# Mutating a minibinder against a YitH/HolE acetyltransferase domain

The target was the YitH/HolE acetyltransferase (GNAT) domain-containing protein of Cytobacillus horneckiae.

Target sequence: MIANEKYTLEAMKNENFTNVVHIDEQAFGAKRQTFLIHRMRQAKECIVLKEGDSVKGFGMAIAYRDYLRLGPIIAPNTAAALLIIHRLAENHTGTIRIDVPAEQIEFTQAIESEGFEFVNQPPIMMMNGQSLSNRNGTLYSISAQIFG

Starting binder: NAAEEVANDPYVQHEFRDFGLTARANPDSTLDLEATDGRRFRLRPATEAERPLAHRNMQFGPAPN

This is the structural model for those sequences.
């Protein structure tokens, strides 16, 4: 279940942005370019996961006074998601929080084995007119409770 | 109600500040949000059919107090 040798991690660069928006749209189920720009500017660190020259995932860490929030995280599989969170958390010594879609059973179990614990399952709030049907299963952490 | 729980959650309050939003929870469990540019959003609790969109908040390290 550990790291796949075909993936590399890099700091996110402006040249990655089109690909990041694209894979996020497939994971989240709607295009949210302006939202991602906003989160990228807020983040302490943004990374991409690549296979060769192809961006296959990404993640962000947003630092608050008392904790580090890991999200959004998009990855092709659990092993890749673990690589992303390990890099984002690498030098953090305090509390780490992550909000994981309930469907990601394997990933949840993996991070529980590393010492993450369940805190709560917040109420889901929806905007009228949102579609529910277009996620491709690559979302491993949401970016924000109110926006997904 | 769910809107009050979300609006008063200290972790969600960080998101309101991140995005320049003000929030008002209504008695019908809806949540009104207003951006600094005047755009307005209304959120409602998820229906039973929307339950698969649930997410779990997980934590590594000490619980905040």
């Amino acid at each position: 279940m550990i790291a796949n040798e075909k993936y590399t991690l890099e700091a996110m660069k402006n040249e990655n942005f089109t690909n990041v928006v694209h894979i996020d749209e497939q994971a989240f189920g709607a295009k949210r370019q302006t939202f991602l720009i906003h989160r990228m500017r807020q983040a302490k660190e943004c990374i991409v996961l690549k296979e060769g020259d192809s961006v296959k995932g990404f993640g962000m860490a947003i630092a608050y006074r008392d904790y580090l929030r890991l999200g959004p995280i998009i990855a092709p599989n659990t092993a890749a998601a673990l690589l992303i969170i390990h890099r984002l958390a690498e030098n953090h010594t305090g509390t780490i929080r992550i909000d994981v879609p309930a469907e990601q059973i394997e990933f949840t179990q993996a991070i529980e084995s590393e010492g993450f614990e369940f805190v709560n399952q917040p109420p889901i709030m929806m905007m009228n007119g949102q579609s529910l049907s277009n996620r491709n299963g690559t979302l491993y952490s949401i970016s924000a409770q109110i926006f997904g | 109600n769910a809107a009050e729980e979300v609006a008063n959650d200290p972790y969600v309050q960080h998101e309101f500040r991140d995005f320049g939003l003000t929030a008002r929870a209504n008695p019908d469990s809806t949540l009104d949000l207003e951006a600094t540019d005047g755009r307005r959003f209304r959120l409602r609790p998820a229906t039973e059919a929307e339950r698969p969109l649930a997410h779990r908040n997980m934590q590594f390290g000490p619980a905040p107090n």

Every structure and effect on binding described here was computed, so each is presumably a reasonable guess, and none is a measurement.

## The binder's fourth strand and nearby loops

With A54I installed in the first round, the binder was predicted to prove inferior. Binder A54, in the loop before strand 4, made a backbone hydrogen bond to target A102. Isoleucine kept it and added contact with target A102 and Q121, so the contacts did not explain the decline. A β-branched residue may have suited the loop poorly.

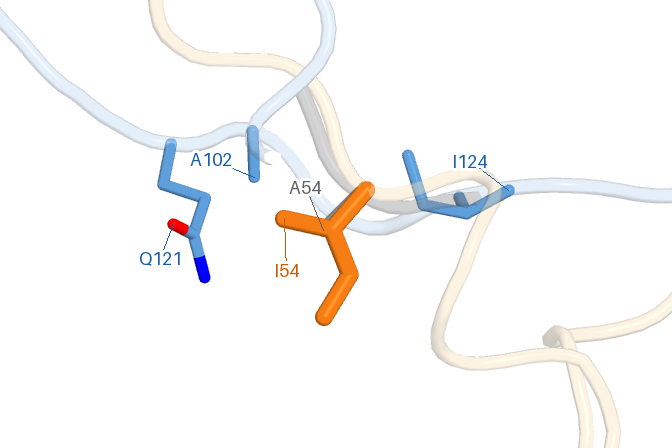
A54I near target A102, Q121 and I124, with the old side chain gray, the new one orange and target residues blue. Throughout, dashed lines are the polar contacts of just the one model drawn; some don't hold up in repeat predictions, and the text doesn't count them.

Once D9N and N57S were introduced, binding was expected to increase, and this became the best design so far. Binder D9 had only grazed target Q145, whereas asparagine hydrogen-bonded to it. Serine at 57 preserved the backbone pairing with target V119 and N120 and the hydrogen bond to N120, while adding bonds to D99 and Q145. Neutral polar groups seemed to suit this spot, though neither mutation could be credited alone.

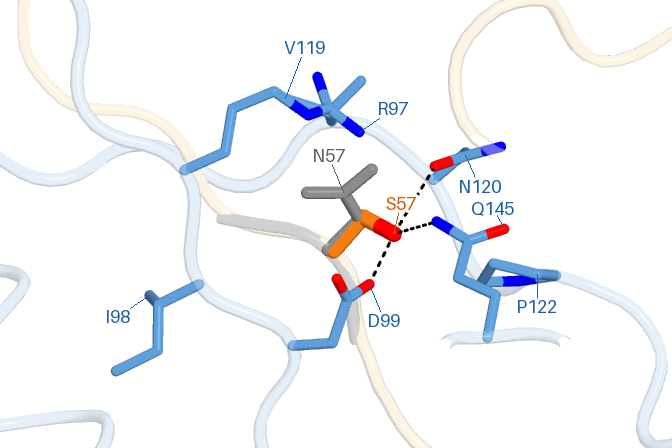
N57S among target R97, D99, V119, N120 and Q145.

The next round combined L53I and Q59L, which were predicted to weaken binding. Binder L53 had lain against target M126, L132 and R135, but isoleucine reached only L132. Leucine at 59 gave up glutamine's hydrogen bond to target R97 and its contact with T95, and binder N9 switched from target Q145 to N120. Either mutation could have been responsible, and both were dropped.

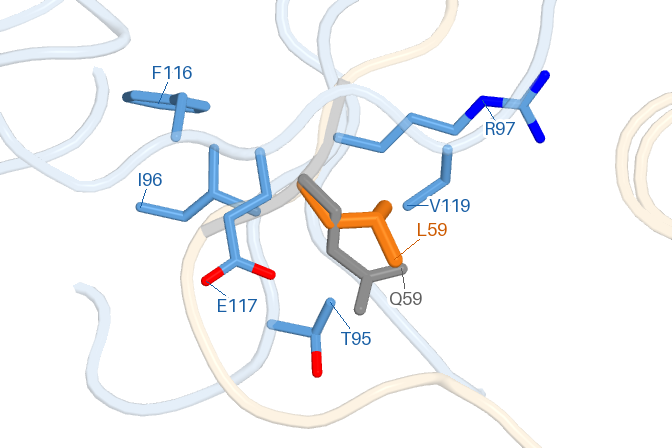
Q59L beside target T95, R97, E117 and V119.

With P62K, the binder was predicted to be about equivalent, and proline stayed. Both residues hydrogen-bonded to target T95 through the backbone, which needs no particular side chain. Binder P64 lost contact with target Y67 and T95 at no evident cost.

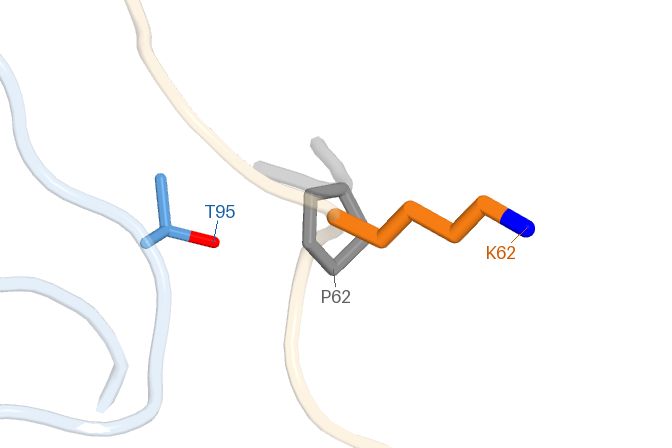
P62K next to target T95.

For the variant carrying F41W, S57R and F60L, expected binding fell sharply below the best design so far. Tryptophan at 41 still touched target M127, and leucine at 60 kept phenylalanine's partners. Arginine at 57 formed a salt bridge with target D99, but also brought its positive charge close to target R69 and R97, while binder N9 lost its bond to target Q145. Repulsion and crowding at 57 were plausible causes, though not isolated ones.

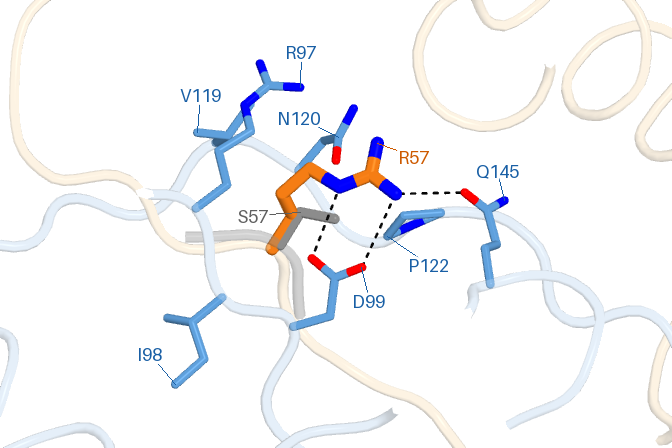
S57R among target R97, D99, V119, P122 and Q145.

## The binder's helices, second strand and tail

Together, V6I, L33E and N65Q were predicted to weaken binding greatly. Isoleucine at 6 retained target P123 but lost M125. Binder L33 had rested against target F147, and glutamate made no lasting contact; a carboxylate is a poor substitute for leucine beside an aromatic ring. Binder N65 had merely brushed target D66, so glutamine's failure to engage probably mattered less than the lost hydrophobic contacts.

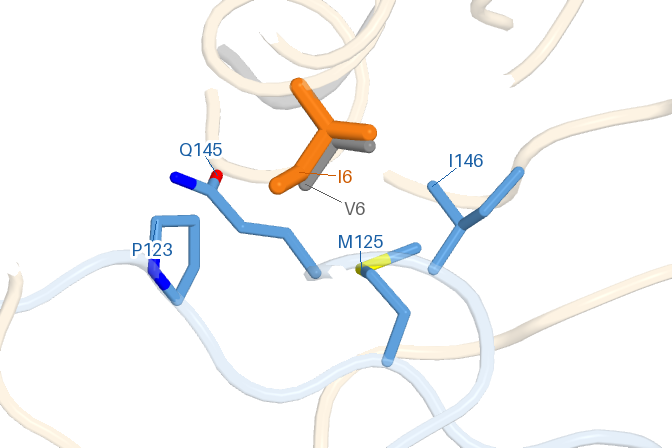
V6I near target P123, M125, Q145 and I146.

With F19M and A54V in place, the modelled binder proved far inferior. The ring of binder F19 had sat among target F35, H38, R39 and F147, and flexible methionine held only F147. Nearby, binder E15 lost its hydrogen bond to the backbone of target I146. Valine at 54 made the same contacts as the earlier isoleucine, so it may have shared the blame.

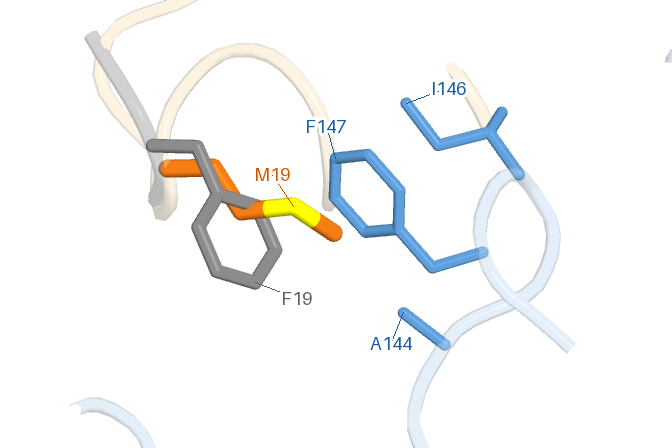
F19M with target A144, I146 and F147, the old binder overlaid on the new pose.

When N65Y was considered, binding was expected to stay roughly level, and asparagine was retained. Tyrosine, like asparagine, only skimmed target D66. The binder's terminal residue apparently offered little to gain or lose.

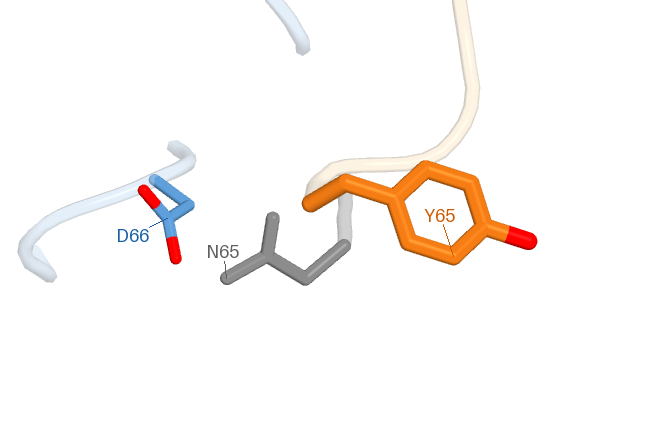
N65Y near target D66.

The following round made D18I, which was predicted to weaken binding. Binder D18, in helix 2, had formed a salt bridge with target R39 and hydrogen bonds with Y64 and Q42. Isoleucine kept only a nonpolar contact with Y64, and binder H14 let go of target Y67. Binder E15 picked up a bond to target Y64, but this seemingly could not replace a carboxylate matched to an arginine and a tyrosine hydroxyl.

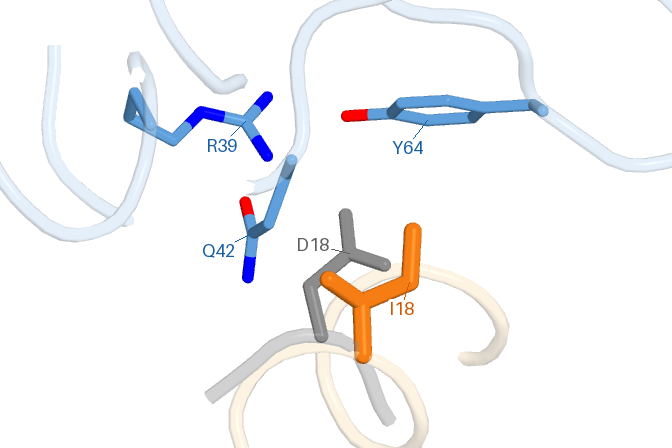
D18I facing target R39, Q42 and Y64.

With Y11W installed, the prediction was for an inferior binder. Binder Y11 lay against target Y67 and R97, and tryptophan kept both while also reaching V119. The contacts gave no clear reason for the loss, but as at position 54, more touching surface did not mean better predicted binding.

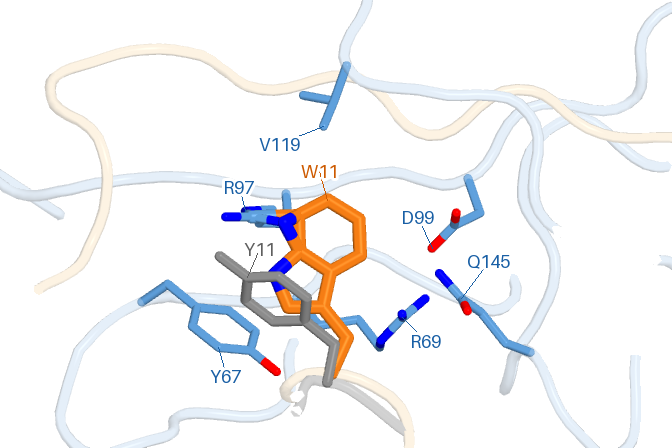
Y11W among target Y67, R69, R97 and V119.

## Side chains along the paired strands

Once E50D, R56W and Q59A were combined, binding was expected to decrease. Aspartate at 50 still met target M126. Tryptophan at 56 spread beyond target F118 onto A102, N120 and Q121, while neighboring binder S57 lost a hydrogen bond to target N120. Alanine at 59 kept its backbone pairing but lost glutamine's contacts with target T95, R97 and V119. As with Q59L, the hydrogen bond to R97 was gone, which suggested that it mattered without proving so.

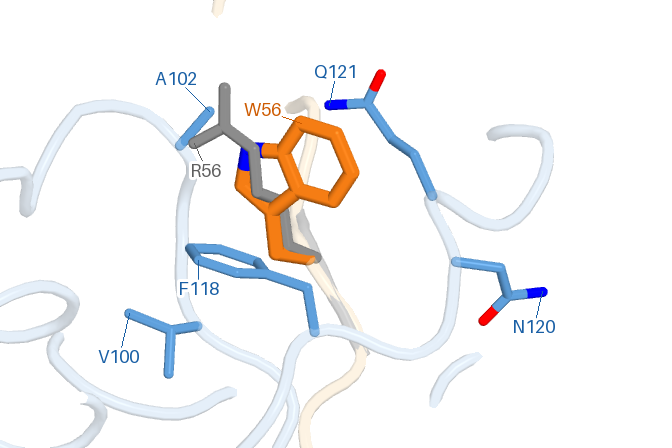
R56W with target V100, A102, F118, N120 and Q121.

H55F, made on its own, was predicted to strengthen binding and was carried forward. Binder H55 had nestled against target D99, P122 and I142. Phenylalanine kept these and extended to Q145, and binder M58 gained contact with target F118. Histidine had shown no hydrogen bond there, so a larger, nonpolar ring probably filled the site better without giving anything up.

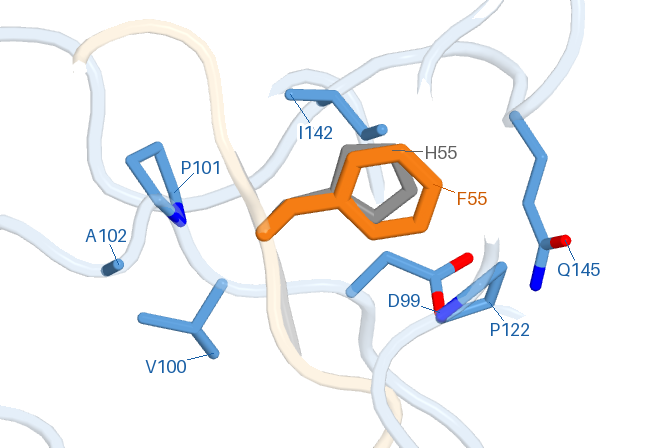
H55F among target D99, P122, I142 and Q145.

With R44L and F60H added, the modelled binder was roughly equivalent, and neither was kept. Leucine at 44 maintained the backbone bond to target M126, although its side chain moved from M126 to N128. Histidine at 60 lost side-chain contact with target I96 but kept the backbone pairing and added a bond to the backbone of E114. Both positions appeared to work chiefly through their main chain.

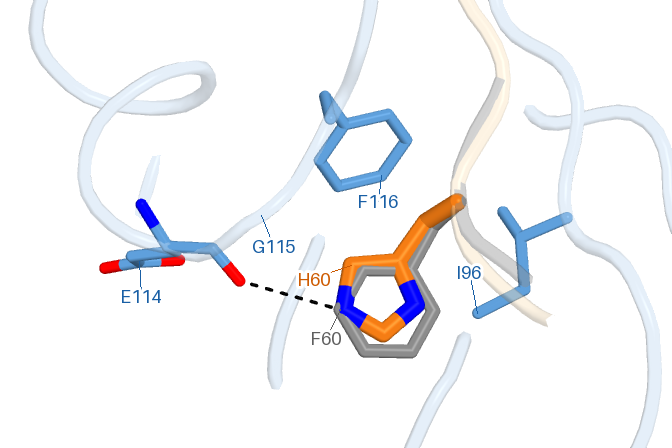
F60H beside target I96, E114, G115 and F116.

For R56V, binding was expected to stay about level with the best design so far, which kept its arginine. Valine gave up a salt bridge to target E112, but retained the backbone bond to V100 and the contact with F118, and also touched Q121. The salt bridge was apparently dispensable, and strand-favoring valine may have offset its loss.

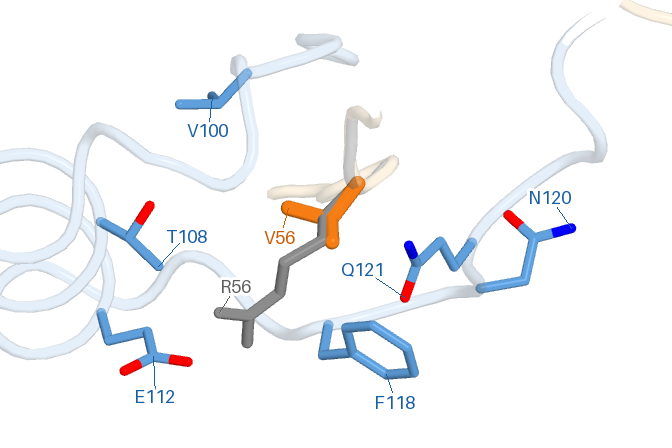
R56V near target V100, E112, F118 and Q121.

## Around target F147 and F116

The combination of E5K, F19V and E50G was predicted to weaken binding severely. Lysine at 5 touched target P123 just as glutamate had, but glycine at 50 lost target M126. Valine at 19 made no sustained contact where phenylalanine had met target F35, R39, A144 and F147. Binder H14 and E15 also lost hydrogen bonds, to target Y67 and Q145 respectively, as though helix 2 had loosened without the ring.

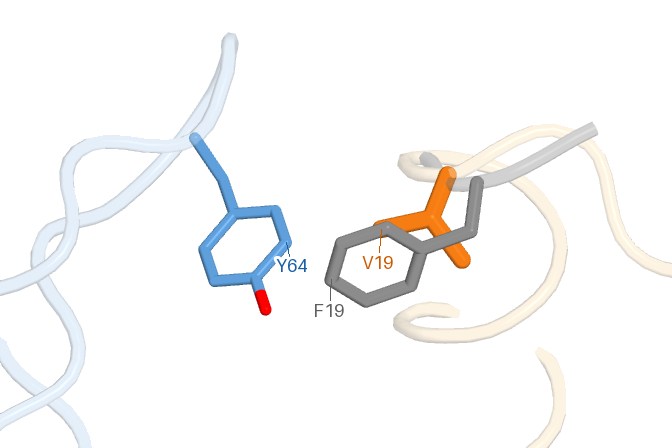
F19V with target Y64, the old binder overlaid on the new pose.

With F16L, M58F and F60S installed, the binder was predicted to prove superior, and it became the best design so far. Phenylalanine at 58 kept methionine's contacts with target T108, I111, E112, F116, E117 and F118, and reached V100 too. The other mutations shed contact: leucine at 16 scarcely met target I146, and serine at 60 kept only F116 and the backbone bond to I96. Better filling of the largely hydrophobic pocket at 58 was the likeliest explanation, perhaps with serine making room, but no variant separated these effects.

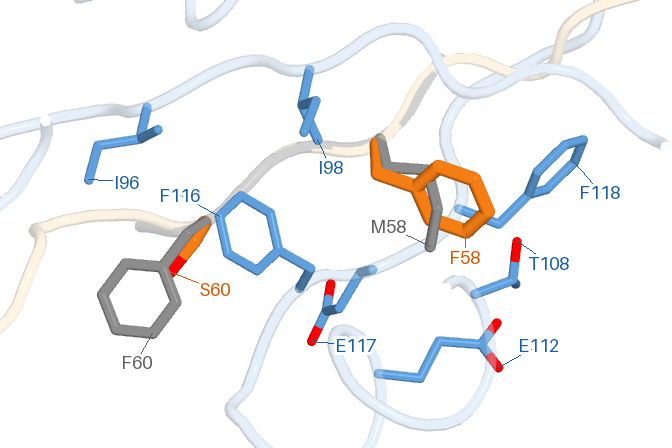
M58F and F60S with target I96, I98, T108, E112, F116 and F118.

Once F19L and S29R were introduced, expected binding dropped steeply. Leucine at 19 held target F35 and F147 but lost H38 and R39, while position 29 only brushed target M125 as either serine or arginine. Methionine, valine and leucine at 19 had now each accompanied a large predicted loss. Although none was tested alone, the pattern pointed to a need for the broad, flat ring.

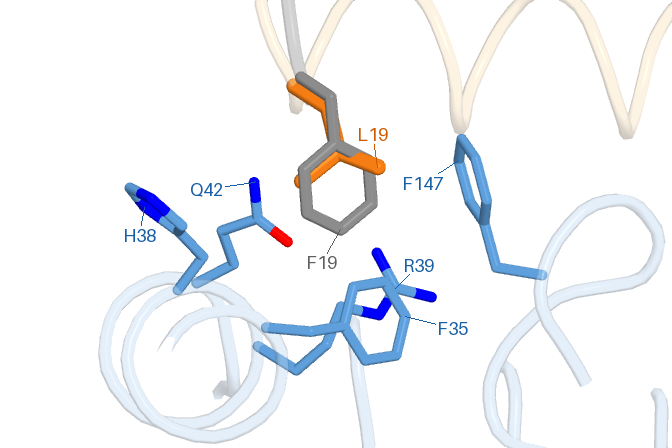
F19L among target F35, H38, R39, Q42 and F147.

## What the target wants from a binder

The best design overall carried D9N, F16L, H55F, N57S, M58F and F60S. It was predicted to bind far better than the starting design, with a confidently modelled interface.

Final binder: NAAEEVANNPYVQHELRDFGLTARANPDSTLDLEATDGRRFRLRPATEAERPLAFRSFQSGPAPN

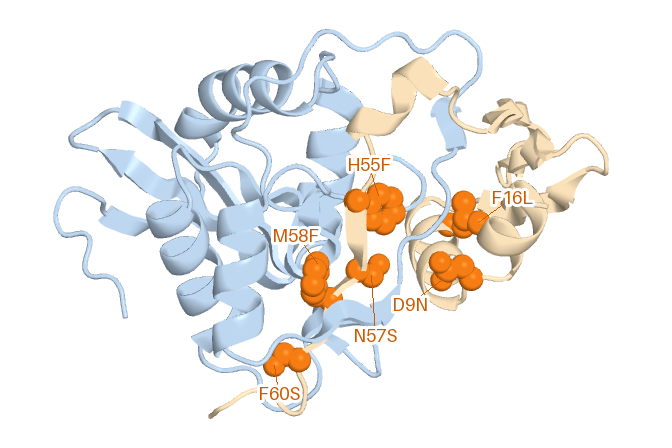
The final complex, with the target pale blue, the binder pale orange and the side chains that differ from the start as orange spheres.

The predictions favored a binder whose fourth strand paired with target I96–V100 on one side and E117–N120 on the other. Along it, they favored phenylalanine at 55 against target P122 and I142, a small polar residue at 57 near target D99 and Q145, phenylalanine at 58 beside target V100 and I111, and glutamine at 59 for target R97. Only the gain at 55 was isolated.

On helix 2, they favored tyrosine at 11, aspartate at 18 facing target R39 and Y64, and phenylalanine at 19 between target F35 and F147. The preferred design also had N9 bonded to target Q145, with V6, L33 and L53 supplying hydrophobic contact. Binder positions 44, 56, 60, 62 and 65 tolerated at least some substitutions.

The predictions argued against β-branched residues at 54, tryptophan at 11 and isoleucine at 18. On the evidence of combined mutations, they also disfavored aliphatic residues at 19, a negative charge at 33, and arginine at 57, close to the target's own R69 and R97.